The target is bacterial translation initiation factor IF-3.

Target sequence: MEKDTKVMVNRKIRAKEVRLISETGEQLGILSLDKAIEMAEERGLDLVEVAPAATPPVCKIMDYGKYKYQQHKRAQESKKHQKVIHIKEIKLRPKTEEHDFQFKKEHVRKFLLDGNKVKVTVVFRGREMTHFEIGEELLNRMAKEVEGEGLIEQPPKKEGRNMTLLLVAKNHGQRKEKPKKEGLEDAKGQNE

Starting minibinder sequence: PSLMDDIIMLLALMGNLRAMRRVIRRSRRRIAAEPDPRLRIRHAMVLIEIIHAIEVMEGGLPQ

Predicted starting complex, target first:
Amino acid sequence: MEKDTKVMVNRKIRAKEVRLISETGEQLGILSLDKAIEMAEERGLDLVEVAPAATPPVCKIMDYGKYKYQQHKRAQESKKHQKVIHIKEIKLRPKTEEHDFQFKKEHVRKFLLDGNKVKVTVVFRGREMTHFEIGEELLNRMAKEVEGEGLIEQPPKKEGRNMTLLLVAKNHGQRKEKPKKEGLEDAKGQNE
Amino acid sequence: PSLMDDIIMLLALMGNLRAMRRVIRRSRRRIAAEPDPRLRIRHAMVLIEIIHAIEVMEGGLPQ
């Protein structure tokens, strides 16, 4: 999702150590933040934290201004074509009928096969808010029925008057590029 | 050849779409095979982050 693409740069990076990748893509190893910044400055470039979830975070030496420009251009392109991982939201009610459940499940499955994260939300209203266990059961069922295509990132969790499940694709990063003969089975119903 | 090193190799393969696709597929299979769900999720997030960064950088891919 392009909206949540805030990238830490140079001294805004909070990690004490980073895995440093050169401007040409070479791995320079794990270095202190200060040394990584120094190396970027020697090249007249910036240190950009490209993978904060890694331990240590992965940083790359690059031109931040160019990166920001590409990011903006990418965001515009994403509005036309999908090349970025998106979080798709599917909403349910506690009293979702079976045929509607199956219809929405197929959308969840398709979004996961396309490489997206899927946020499945049960929206409660009025008296329904005293029966959150119904929503939890519904979300657990959804997760189980699509477990071939997705993994649970966040189990059902109450959020105000909603209950939310977050799923990630097993084929993370794929966008409807499924060359028939490739042997990769992100197709129909299953990714490896 | 740790899974993390494999994922990070994508940054060295920038511009070579076929090679990147092969590494991405291999990484996904290794992530899916990880028995520890916390580690599986973390590696998946790192793969997502690196793919996104590459797509941003190559969104200007020699245009």

Every structure and every effect on binding described here is a computed prediction, a reasonable guess rather than a measurement.

## Design 1: Leu47

The starting binder is our first template, meaning the best design so far, on which each substitution is made. We change leucine 47 to alanine in its third helix, where the leucine has no steady contact with the target. My read is a probable large loss in affinity. The binder no longer docks convincingly, perhaps because Leu47 helps hold its own helices together.

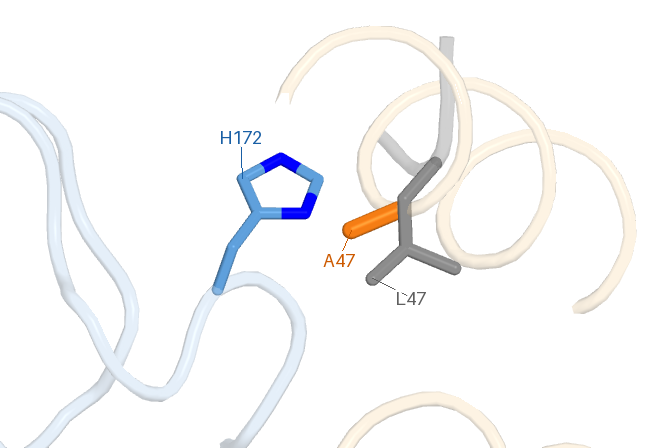
Leucine 47 to alanine, overlaid on the template near target His172, with the old side chain gray, the new one orange and target residues blue. The close-ups each come from a single predicted structure, whose polar contacts are dashed; the text follows the consensus of the predictions, so the two can differ.

## Design 2: Glu49

Next is glutamate 49 to leucine, also in helix 3. The glutamate lies against the target's Ala51, Pro52 and Ala53 and hydrogen-bonds to the Ala53 backbone. Following this substitution, the binder is predicted to bind far more weakly. No reliable complex emerges. Leucine could cover these small nonpolar residues but cannot make the hydrogen bond, which is the likely trouble.

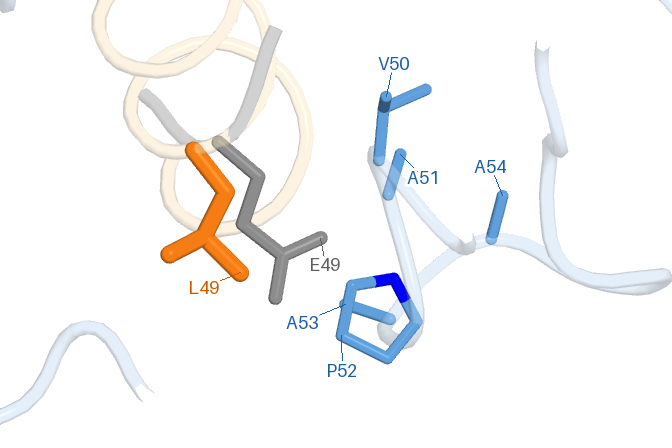
Glutamate 49 to leucine, overlaid on the template beside target residues Val50 to Ala54.

## Design 3: Leu47

Back at the binder position with no steady target partner, we change leucine 47 to histidine. Predicted binding worsens sharply, and the binder's placement becomes uncertain. Histidine has much of the bulk that alanine lacks, but it is polar and flat, so I suspect the fold needs a sizeable aliphatic side chain here.

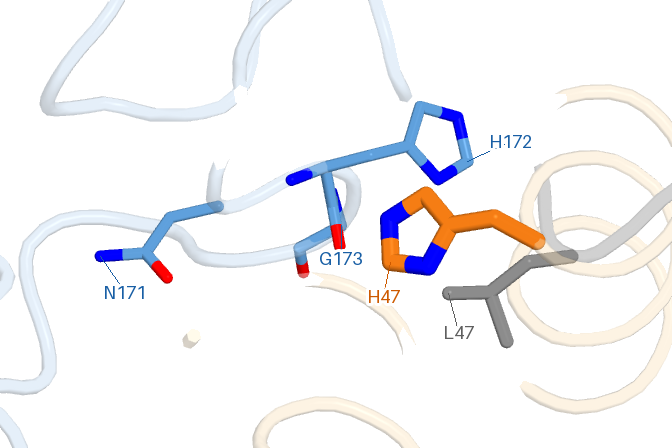
Leucine 47 to histidine, overlaid on the template near target Asn171, His172 and Gly173.

## Design 4: Arg25

In the binder's second helix we change arginine 25 to glutamate. The arginine makes no lasting contact with the target. Applied to the template, this charge reversal is expected to strongly disfavor binding. There is no dependable docking, and the interface contacts do not explain why.

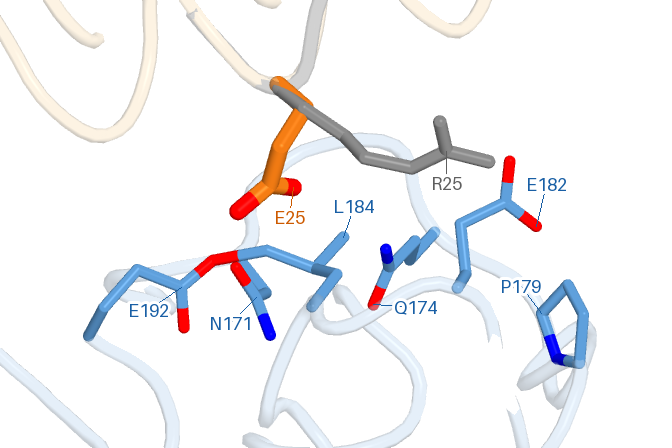
Arginine 25 to glutamate, overlaid on the template with target residues including Asn171, Gln174, Glu182 and Glu192.

## Design 5: Ile8 and Gly60

Two substitutions come together: isoleucine 8 to leucine in helix 1, and glycine 60 to threonine in a loop. Ile8 rests on the target's Arg19, Ile21, Gln27 and Val58, while Gly60 has no regular partner. With both applied, predicted binding is enhanced, and this becomes the template.

The binder shifts on the surface. Leu8 keeps the isoleucine's partners except Ile21, Thr60 makes no steady contact, and binder Asp5 loses its salt bridge to target Arg19. Leucine's different branching may let helix 1 sit more comfortably, but the contacts show no obvious gain and neither substitution can be credited alone.

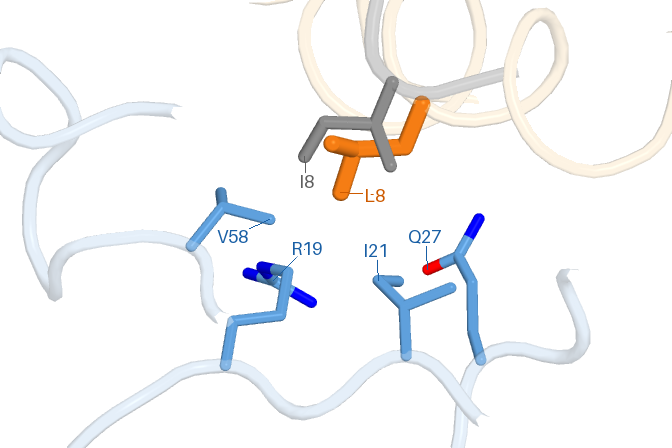
Isoleucine 8 to leucine among target Arg19, Ile21, Gln27 and Val58.

## Design 6: Asp5

Now we change aspartate 5 to asparagine in helix 1. In this template the aspartate only grazes the target's Arg19 and Gln27. I read this as a large drop in predicted affinity. The binder finds no well-defined seat. Since asparagine keeps the shape and removes the charge, attraction to Arg19 may matter even without a direct salt bridge.

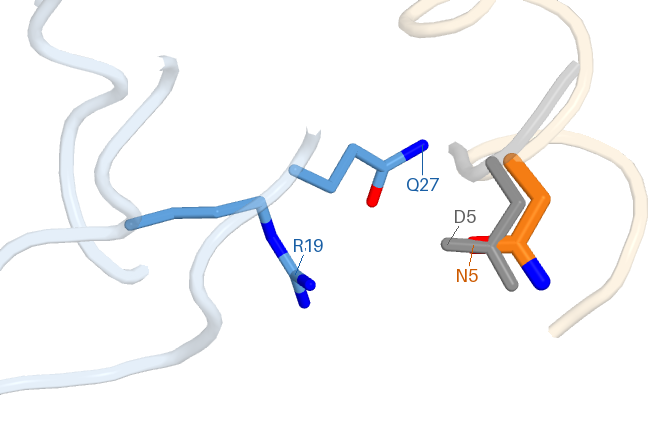
Aspartate 5 to asparagine, overlaid on the template beside target Arg19 and Gln27.

## Design 7: Glu55

Late in helix 3 we change glutamate 55 to methionine. Glu55 currently hydrogen-bonds through its backbone to target Arg74. After this substitution, the binder is expected to hold the target much more weakly. The complex is poorly defined. Methionine could make the same backbone bond, so the likelier cause is the loss of negative charge near Arg74, with which Glu55 forms a salt bridge in the starting design.

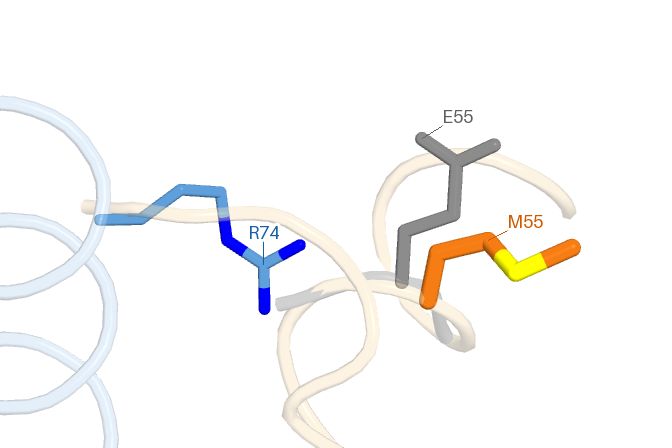
Glutamate 55 to methionine, overlaid on the template next to target Arg74.

## Design 8: Val46

Here the substitution is valine 46 to tryptophan, where helix 3 meets the target's loop residues Ala53 and Ala54. Modelled binding with the tryptophan worsens greatly. No convincing arrangement of the two chains remains. Alanines let a helix approach closely, and an indole ring probably needs more room than that leaves.

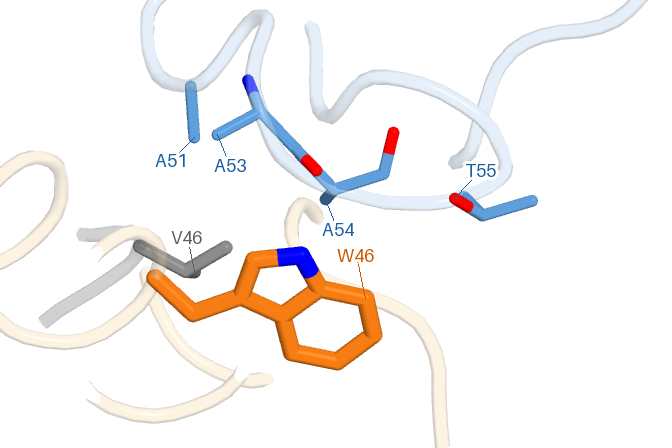
Valine 46 to tryptophan, overlaid on the template at target Ala51, Ala53, Ala54 and Thr55.

## Design 9: Leu8 and Glu49

This design pairs leucine 8 to proline with glutamate 49 to serine. Leu8 contacts target Arg19, Gln27 and Val58, and Glu49 lies along target Ala51 to Ala53, bonded to the backbone. On the template, the pair is predicted to heavily disfavor binding. The binder cannot be placed with any certainty. Proline probably distorts helix 1, and serine may be too short to reach the target backbone; either could be enough.

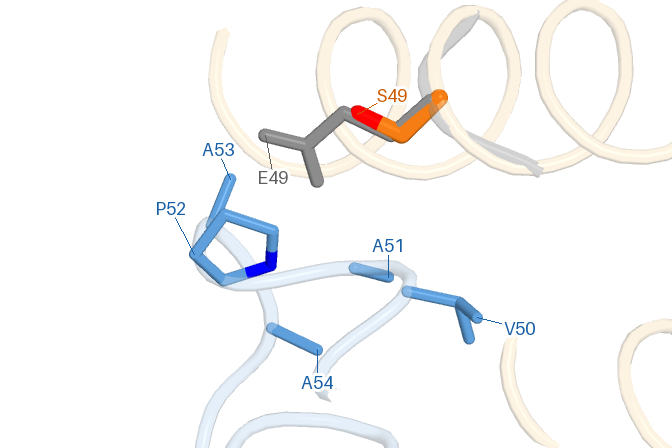
Glutamate 49 to serine, overlaid on the template along target Val50 to Ala54.

## Design 10: Glu49

We change glutamate 49 to tryptophan, again replacing the side chain that covers target Ala51 and Pro52 and bonds to Ala53. With this applied, computed binding is much reduced, and no settled interface appears. Tryptophan offers plenty of surface but cannot accept a hydrogen bond as a carboxylate does, which seems to be what this loop requires.

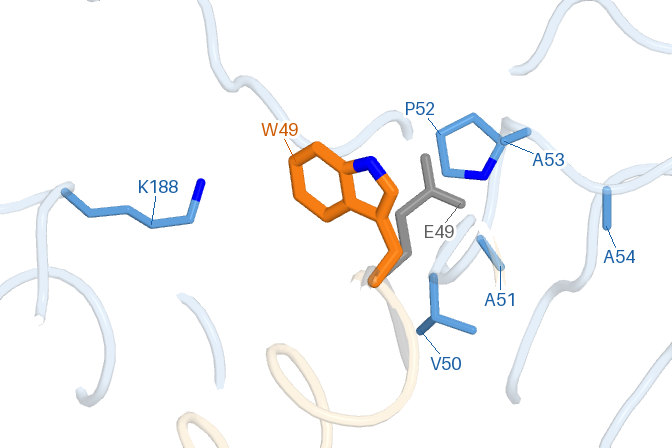
Glutamate 49 to tryptophan, overlaid on the template with target Val50 to Ala54 and Lys188.

## Design 11: Val56 and Met57

At the end of helix 3 we change valine 56 to arginine and methionine 57 to leucine. Val56 leans on Tyr67, Gln70 and Gln71 of a target helix, and Met57 reaches target Lys60, Met62 and Tyr67. My read of the prediction is a severe loss in affinity. The docking becomes unreliable. Arginine brings positive charge toward an already basic surface, and leucine lacks methionine's reach, but I cannot separate the two effects.

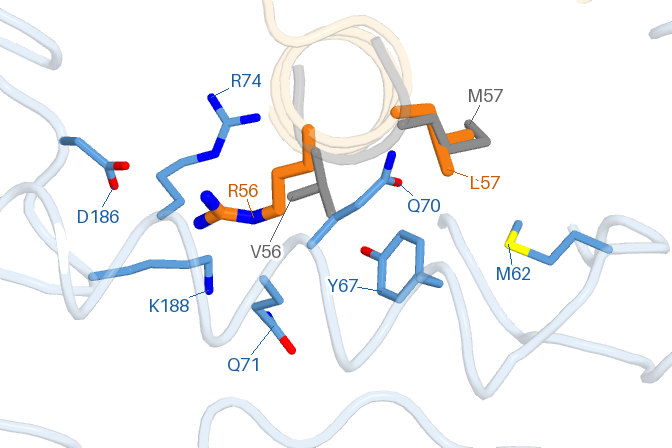
Valine 56 to arginine and methionine 57 to leucine, overlaid on the template near target Met62, Tyr67, Gln70, Gln71 and Arg74.

## Design 12: Ile48

Next comes isoleucine 48 to methionine, at a helix 3 position without a steady target contact. Following this substitution, the binder is predicted to bind more strongly, and we carry it forward as the template.

Met48 does not engage the target either. The binder moves, however, and its Glu55 exchanges the backbone hydrogen bond to target Arg74 for a salt bridge. Methionine suits a helix better than a β-branched residue does and may adjust the binder's internal packing, so I take the benefit to be indirect.

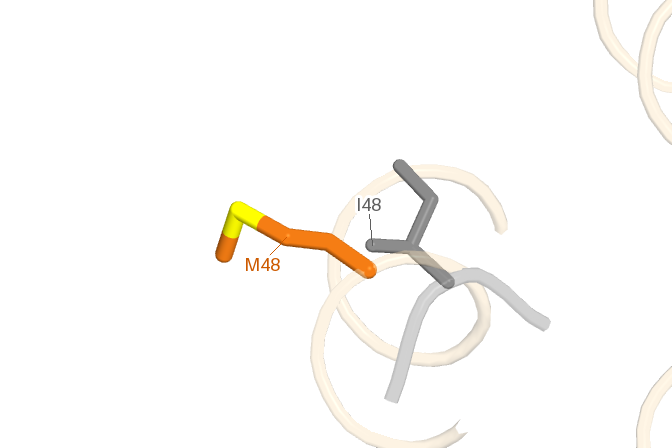
Isoleucine 48 to methionine, with no target residue near enough to draw.

## Design 13: Leu11

In helix 1 we change leucine 11 to glutamate. The leucine sits against Ile21 on a target strand. Binding with the glutamate is expected to worsen drastically. The binder has no clear resting place, probably because a hydrophobic contact has been replaced by a charge that is costly to bury against isoleucine.

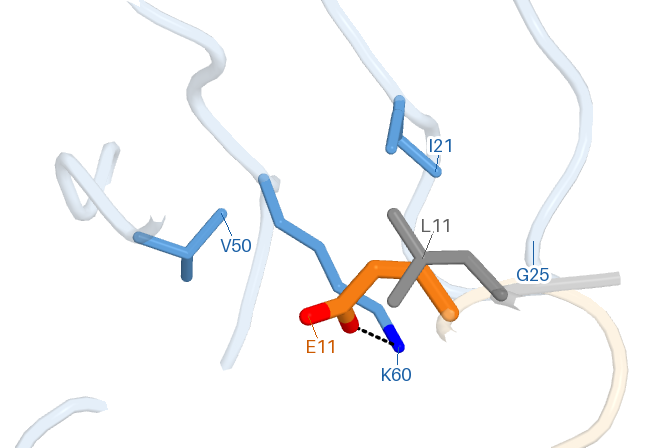
Leucine 11 to glutamate near target Ile21, Gly25, Val50 and Lys60.

## Design 14: Val46

We change valine 46 to aspartate, at the binder's contact with target Ala53 and Ala54. Applied to the template, this strongly disfavors modelled binding, leaving no trustworthy complex. Aspartate is near valine in size, but alanine methyl groups offer its charge no compensation. Taken with the tryptophan result, this suggests the position needs to be both compact and nonpolar.

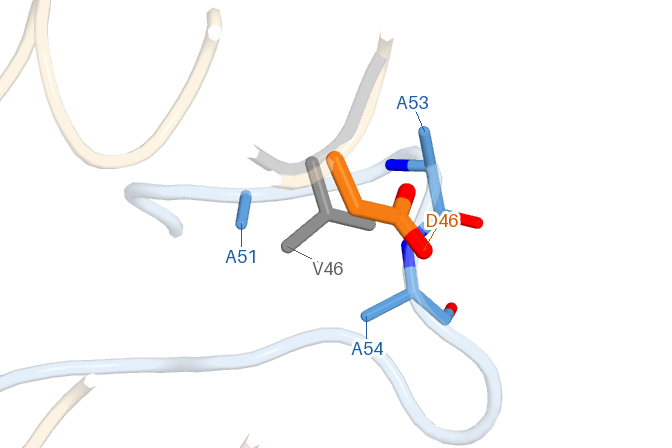
Valine 46 to aspartate, overlaid on the template beside target Ala51, Ala53 and Ala54.

## Design 15: Ala53

Now we change the binder's own alanine 53 to phenylalanine, in helix 3. The alanine touches only target Val50. With the phenylalanine in place, predicted binding is enhanced, and this design becomes the template.

The ring keeps Val50 and extends to the target's Lys60, Met62 and Tyr67, apparently filling a largely nonpolar space that alanine leaves open. As the binder resettles, its Ala12 meets target Gly25 and its Met57 releases target Lys60. Target Arg74 gives up the salt bridge to binder Glu55 and hydrogen-bonds to the backbone of Glu55 and Val56 instead.

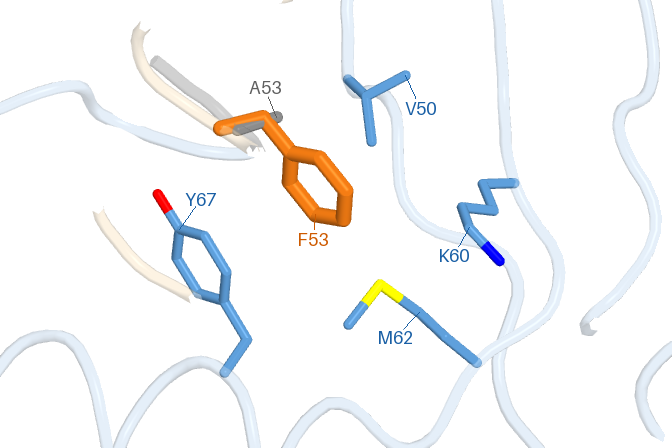
Alanine 53 to phenylalanine among target Val50, Lys60, Met62 and Tyr67.

## Design 16: Leu11 and His52

This design combines leucine 11 to valine in helix 1 with histidine 52 to glutamate in helix 3. Leu11 contacts target Ile21, while His52 rests on target Thr5 and hydrogen-bonds to it. My read is a large predicted loss in affinity.

The binder docks in a shifted position. Val11 touches target Ile21 and Lys60, Glu52 trades Thr5 for a salt bridge to target Lys3, and binder Leu8 now reaches Ile21. Binder Asp5 switches to a backbone hydrogen bond with target Gln27, and the backbone bonds from binder Val56 and Met57 to target Arg74 disappear. The losses at Thr5 and Arg74 may outweigh the new contacts, though either substitution could be responsible.

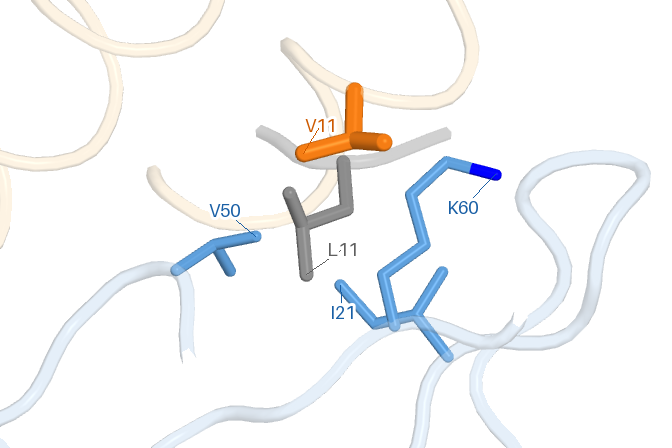
Leucine 11 to valine beside target Ile21, Val50 and Lys60.

## Design 17: Glu49

We change glutamate 49 to valine. The glutamate still covers target Ala51 to Ala53 and bonds to the Ala53 backbone. Following this substitution, binding is predicted to be far weaker, and the binder's position is unresolved. Like leucine and tryptophan, valine has no side-chain acceptor, which again points to that hydrogen bond.

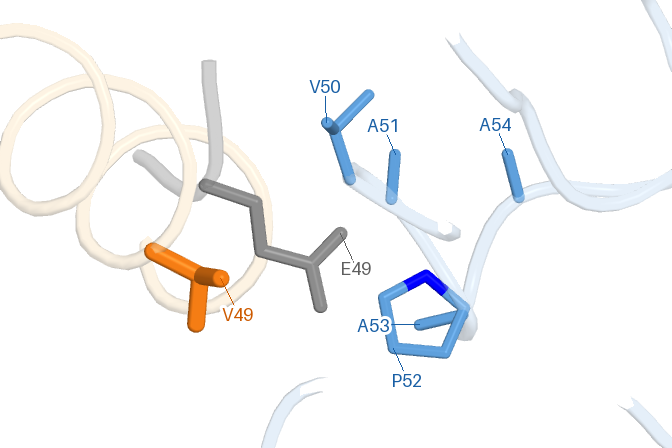
Glutamate 49 to valine, overlaid on the template against target Val50 to Ala54.

## What the target wants

The best overall is design 15, predicted to bind far better than the start and with a confidently modelled interface. It carries Leu8, Met48, Phe53 and Thr60.

Final sequence: PSLMDDILMLLALMGNLRAMRRVIRRSRRRIAAEPDPRLRIRHAMVLMEIIHFIEVMEGTLPQ

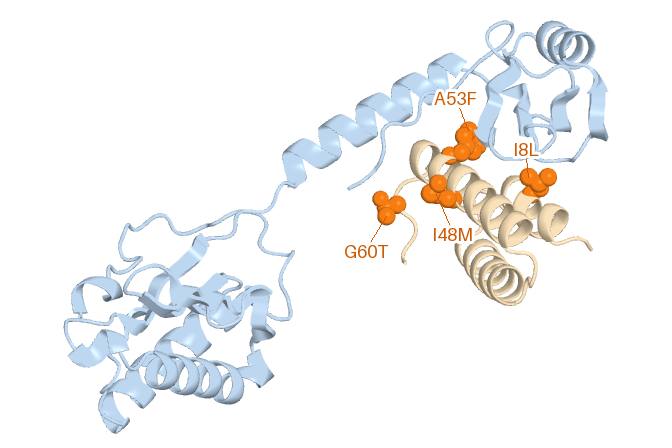
The final complex, with the target pale blue, the binder pale orange and the side chains that differ from the start as orange spheres.

The predictions favor a binder whose third helix carries most of the interface. At the target's Ala51 to Ala54 stretch, they favor glutamate at binder position 49 to hydrogen-bond to the backbone and a compact nonpolar residue at 46, with Met45 and Ile50 alongside. An aromatic ring at binder position 53 suits the patch formed by target Val50, Lys60, Met62 and Tyr67. Binder His52 meets target Thr5, and binder Val56 and Met57 lie on the target helix around Tyr67, though these three are only changed in paired substitutions.

On helix 1, the favored design puts leucines at 8 and 11 against the target surface around Arg19, Ile21 and Val58. Acidic residues are preferred at binder positions 5 and 55, near target Arg19 and Arg74 respectively. Away from the interface, the predictions favor keeping Leu47 and Arg25 and having methionine at 48. They argue against replacing Glu49, neutralizing Asp5 or Glu55, putting a carboxylate at 11 or 46, or crowding position 46 with a large ring.